An aspartate on a helix of the target, a bacterial UspA domain-containing protein, offered its charged side chain to a nanobody, just beyond a glycine- and proline-containing loop. All structures and outcomes described here were computed, and none was measured.

Target: MNIVVAYRKSHLHTKLLEEAIKQARTSEGTIHLITSLPGGPRQSVEELDESQNALDEAVQIVEKENIPCEAHLLVRGQSSGEDIVQFAQEHDAGLIIIGVEKKSKVGKFIMGSTAQHVVLQADCPVFTVK

Starting nanobody: QVQLVESGGGPVEAGGSLRLSCAASGRTFSIRAMAWFRQAPGKEREFLSVLTRSGRIYSIADSVKGRFTMSRDPAKITVYLQMNGLKPEDTAVYYCAADSRDDGDKTVYLFDMDDWGQGTQVTVSS

Numbering is sequential along each chain, not an antibody scheme. That aspartate, D49, faced the nanobody's CDR2, while CDR3 ran along the target's G40–E46. Every replacement was in the nanobody, and the starting design was the first lead.

## Variant 1

V108→I + L110→A ranked far lower than the starting design. Both CDR3 residues had made backbone hydrogen bonds, V108 with the target's V45 and L110 with Q43. The variant could not be placed reliably, perhaps because altered side-chain packing unsettled that pairing.

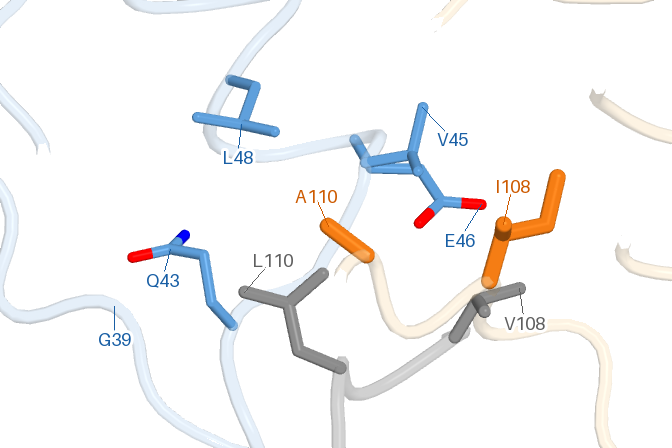
V108→I + L110→A near target Q43, V45 and E46, with old side chains gray, new ones orange and target residues blue. In every panel, a dashed line is a polar contact in that particular model; some don't hold up in repeat predictions, and the text doesn't count them.

## Variant 2

T52→S + L110→F + F111→G was expected to enhance affinity. In CDR2, serine kept threonine's hydrogen bond to the target's D49 but gave up its packing. F110 retained the backbone bond to Q43 and spread its ring over G40, P41, V45 and L48. G111 traded packing for a backbone bond to P41. Removing one ring plausibly made room for the other, though neither change was tested alone. This became the current lead.

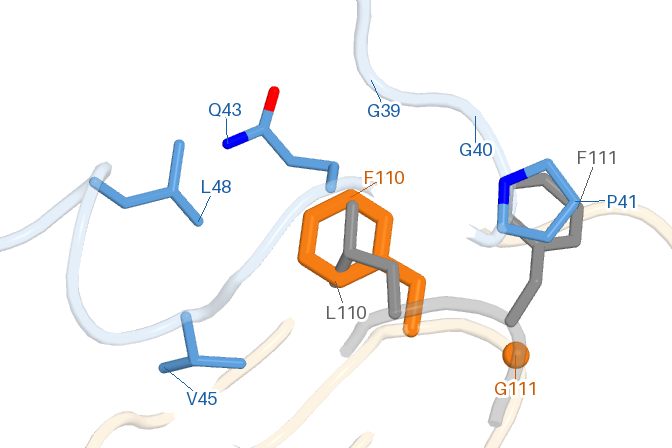
L110→F + F111→G near target G40, P41, Q43, V45 and L48.

## Variant 3

S54→G + R56→Q + Y109→E ranked far lower. The model found no dependable pose after losing the S54 hydroxyl that bonded to the target's D49, the R56 charge that paired with D56, and the Y109 ring against R42 and S44.

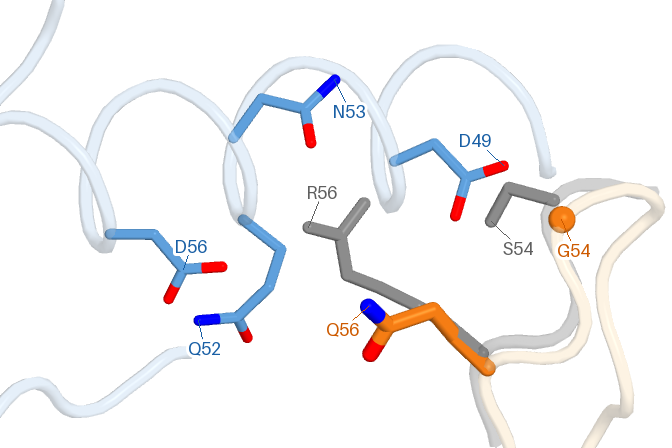
R56→Q + S54→G overlaid on the lead's pose, near target D49, Q52, N53 and D56.

## Variant 4

A large drop in affinity was predicted for S54→P + Y58→R + V108→I, whose binding mode was unresolved. Proline cannot donate serine's hydrogen bond to the target's D49, and arginine probably substituted poorly for the CDR2 tyrosine lying against L48 and L73.

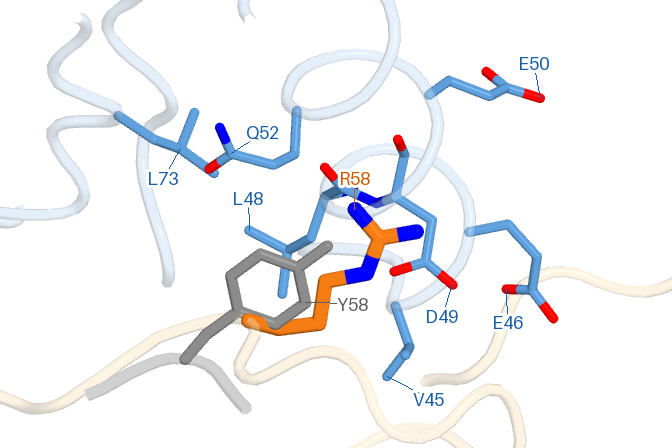
Y58→R overlaid on the lead's pose, near target L48, D49, Q52 and L73.

## Variant 5

T107→K + F110→W + G111→I ranked far below the current lead, with no trustworthy pose. T107 had only grazed the target, but F110 and G111 had lain against its loop around P41, where added bulk may not have fitted.

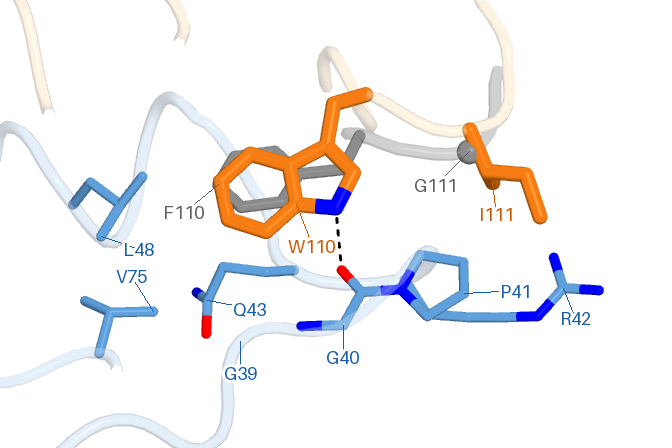
F110→W + G111→I near target G40, P41, Q43 and L48.

## Variant 6

S52→H + K106→N was expected to reduce affinity sharply and left the docking uncertain. K106 in CDR3 had merely brushed the target's E46, so the likelier cause was a bulky ring replacing the small hydroxyl bonded to D49.

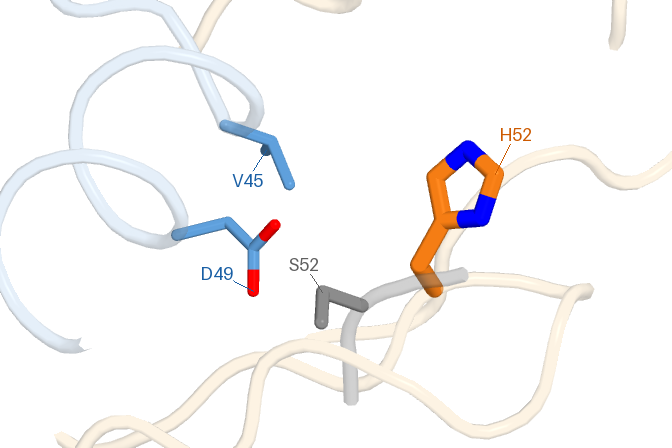
S52→H near target V45 and D49.

## Variant 7

With R56→N + Y109→W, the design ranked much lower and could not be positioned confidently. Short, neutral asparagine cannot form arginine's salt bridge to the target's D56, and tryptophan may have fitted R42 and S44 less well than tyrosine.

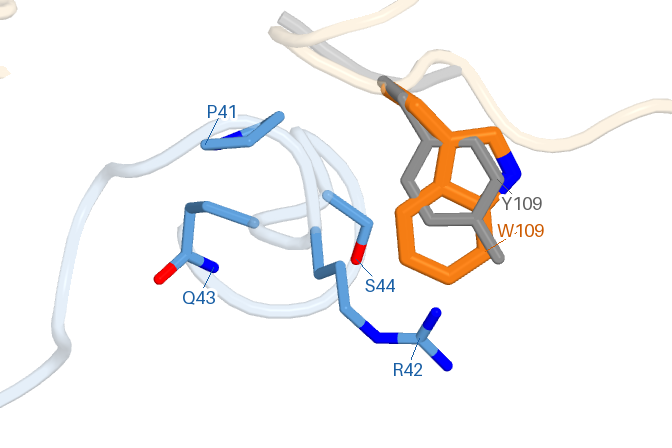
Y109→W near target P41, R42, Q43 and S44.

## Variant 8

S52→T + R56→Y + G111→Y ranked far lower, again without a credible pose. Threonine had bonded to the target's D49 in the starting design, so suspicion fell more on the lost R56 charge or a new ring beside F110.

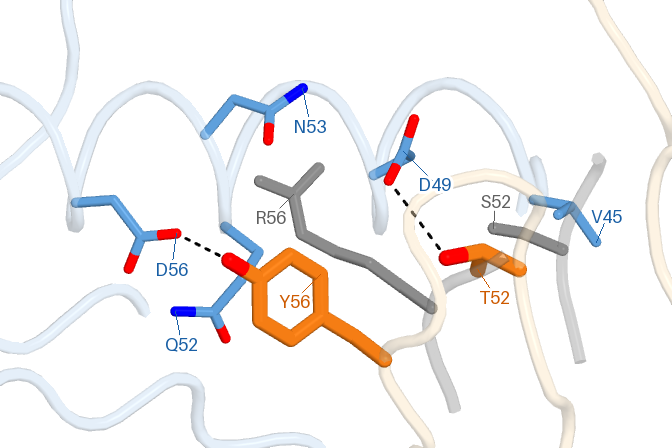
R56→Y + S52→T near target D49, Q52, N53 and D56.

## Variant 9

R56→E + G111→F was expected to reduce affinity greatly, and no reliable complex emerged. Glutamate put negative charge where arginine had paired with the target's D56. F111 had been tolerated beside L110 but may have competed for space with F110.

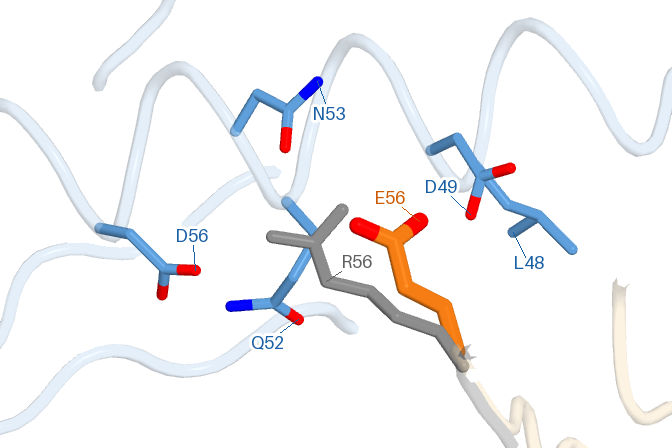
R56→E overlaid on the lead's pose, near target D49, Q52, N53 and D56.

## Variant 10

T107→P + D114→S ranked higher. In CDR3, proline skimmed the target's S44 and E46 as threonine had, and position 114 made no lasting contact before or after. Elsewhere, the nanobody's A33 gained packing on V45 and F47 on V75, while backbone hydrogen bonding shifted from Y58 to R56. Direct contacts did not explain the gain, though a stiffer loop or less negative charge may have helped. Both replacements entered the current lead.

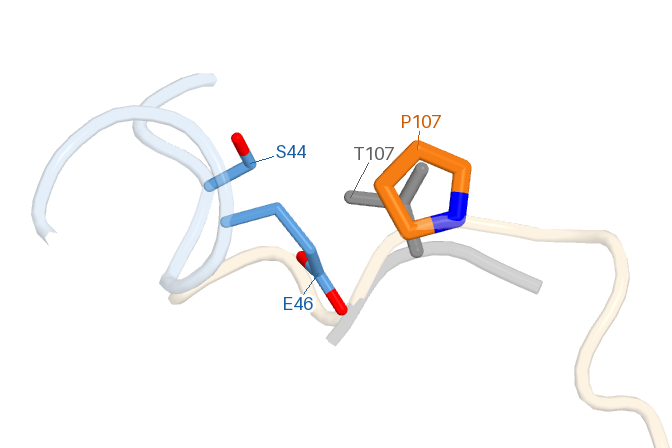
T107→P near target S44 and E46.

## Variant 11

V50→A + R56→G ranked far lower. In CDR2, V50 had lightly touched the target's V45 and L48, while R56 had formed salt bridges with D49 and D56 and a hydrogen bond to N53. Neither smaller residue held a stable contact, and losing arginine probably mattered more.

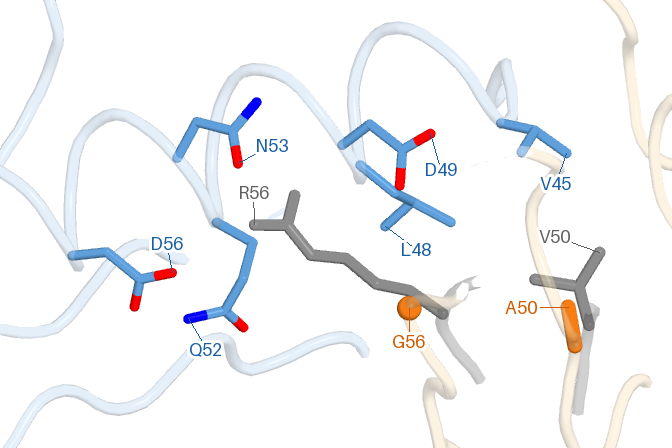
R56→G + V50→A near target V45, L48, D49, N53 and D56.

## Variant 12

Y58→E + Y109→R + G111→S was expected to reduce affinity substantially, and its pose was indeterminate. Tyrosines that had packed on the target gave way to charges that might repel it, with glutamate near D49 and arginine near R42.

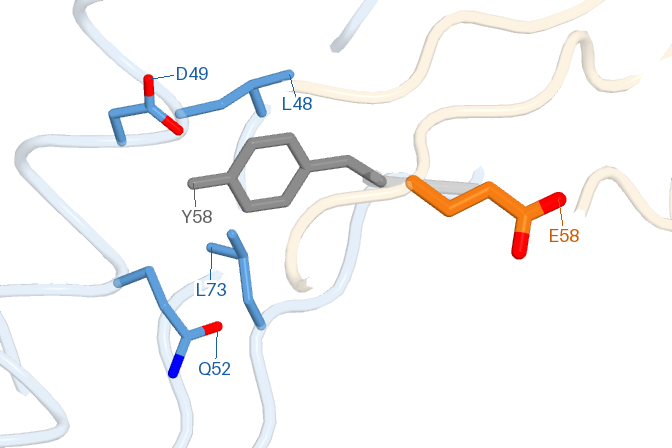
Y58→E near target L48, D49, Q52 and L73.

## Variant 13

For S52→L + Y109→M, the ranking fell steeply and the model could not settle on a placement. Leucine had no hydroxyl for the target's D49, and flexible methionine lacked the flat ring that had rested on R42 and S44.

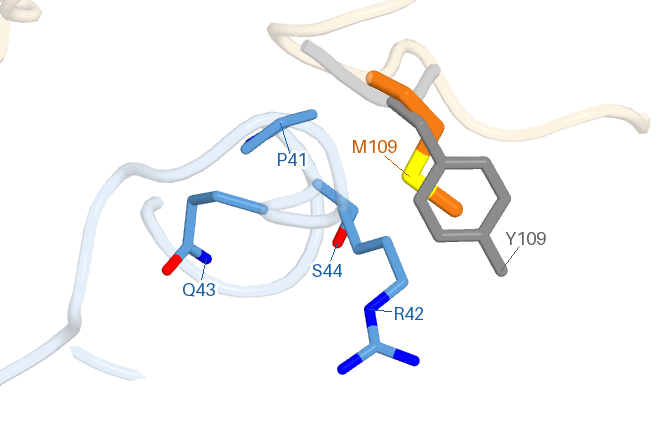
Y109→M near target P41, R42, Q43 and S44.

## Variant 14

R53→K + G104→P + M113→W was expected to enhance affinity. None of the old residues had touched the target consistently. Now W113 in CDR3 packed on the target's V45, K53 in CDR2 grazed D49, and P104 stayed clear. The nanobody's V50 also gained packing on V45, although F47 lost V75. Better burial of V45 was a plausible cause, but no replacement was isolated. All were carried into the current lead.

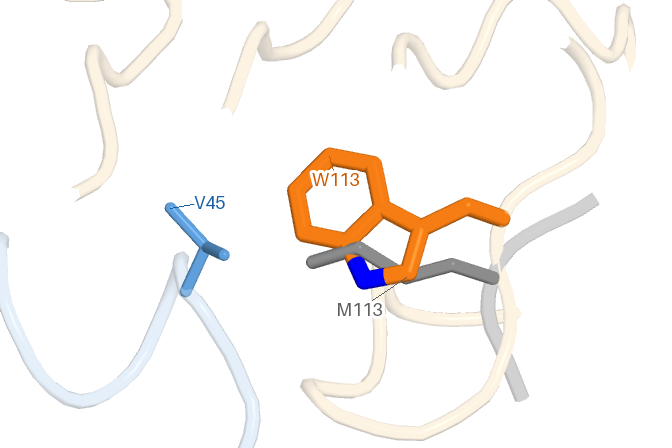
M113→W near target V45.

## Variant 15

S52→I + P107→K + W113→D ranked much lower and yielded no convincing pose. It removed a hydrogen bond to the target's D49, gave up proline's rigidity, and swapped the ring on V45 for a charge poorly suited to that nonpolar surface.

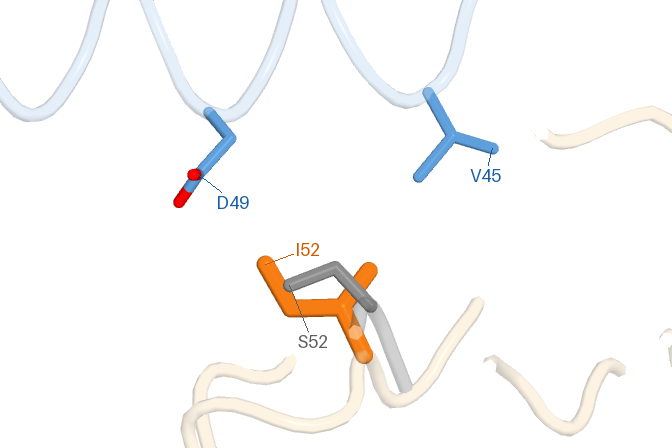
S52→I near target V45 and D49.

## Variant 16

R56→Y + Y58→I + F110→I was expected to reduce affinity markedly. Y56 hydrogen-bonded to the target's N53 and D56 but could not form salt bridges. I58 kept only the packing on L48, losing tyrosine's hydrogen bonds. I110 preserved the backbone bond to Q43 but no longer reached G39, S44, V45 or L48. The variant still docked, with a thinner interface.

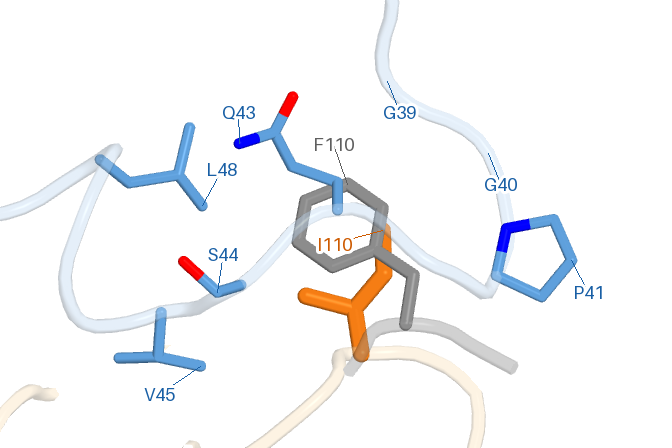
F110→I near target G40, P41, Q43, V45 and L48.

## The resulting design

Variant 14 was the best overall, ranking far higher than the starting design, with a confidently predicted interface.

Final nanobody: QVQLVESGGGPVEAGGSLRLSCAASGRTFSIRAMAWFRQAPGKEREFLSVLSKSGRIYSIADSVKGRFTMSRDPAKITVYLQMNGLKPEDTAVYYCAADSRDDPDKPVYFGDWSDWGQGTQVTVSS

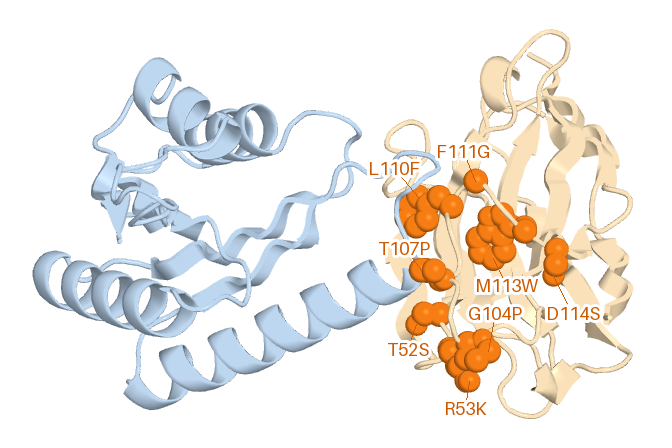
The whole final complex, with the target pale blue, the nanobody pale orange and side chains that differ from the start as orange spheres.

## What this target wants

Along the target's helix, the predictions favored hydrogen-bond donors around D49: small hydroxyl residues at nanobody positions 52 and 54, and tyrosine at 58, which also covered L48 and L73. Arginine at 56 paired with the target's D49 and D56, and every variant replacing it ranked far lower.

Along the target's loop, they favored CDR3 backbone bonds from V108, F110 and G111 to V45, Q43 and P41, respectively, with Y109 resting on R42 and S44. Phenylalanine at 110 went best with glycine at 111. The nanobody's A33, V50 and W113 supplied nonpolar cover for the target's V45.

The predictions argued against bulk at 52, isoleucine at 108, a side chain at 111 beside F110, loss of either tyrosine, and acidic residues facing the target's aspartates. Because replacements always came in groups, these preferences remain inferences from combinations.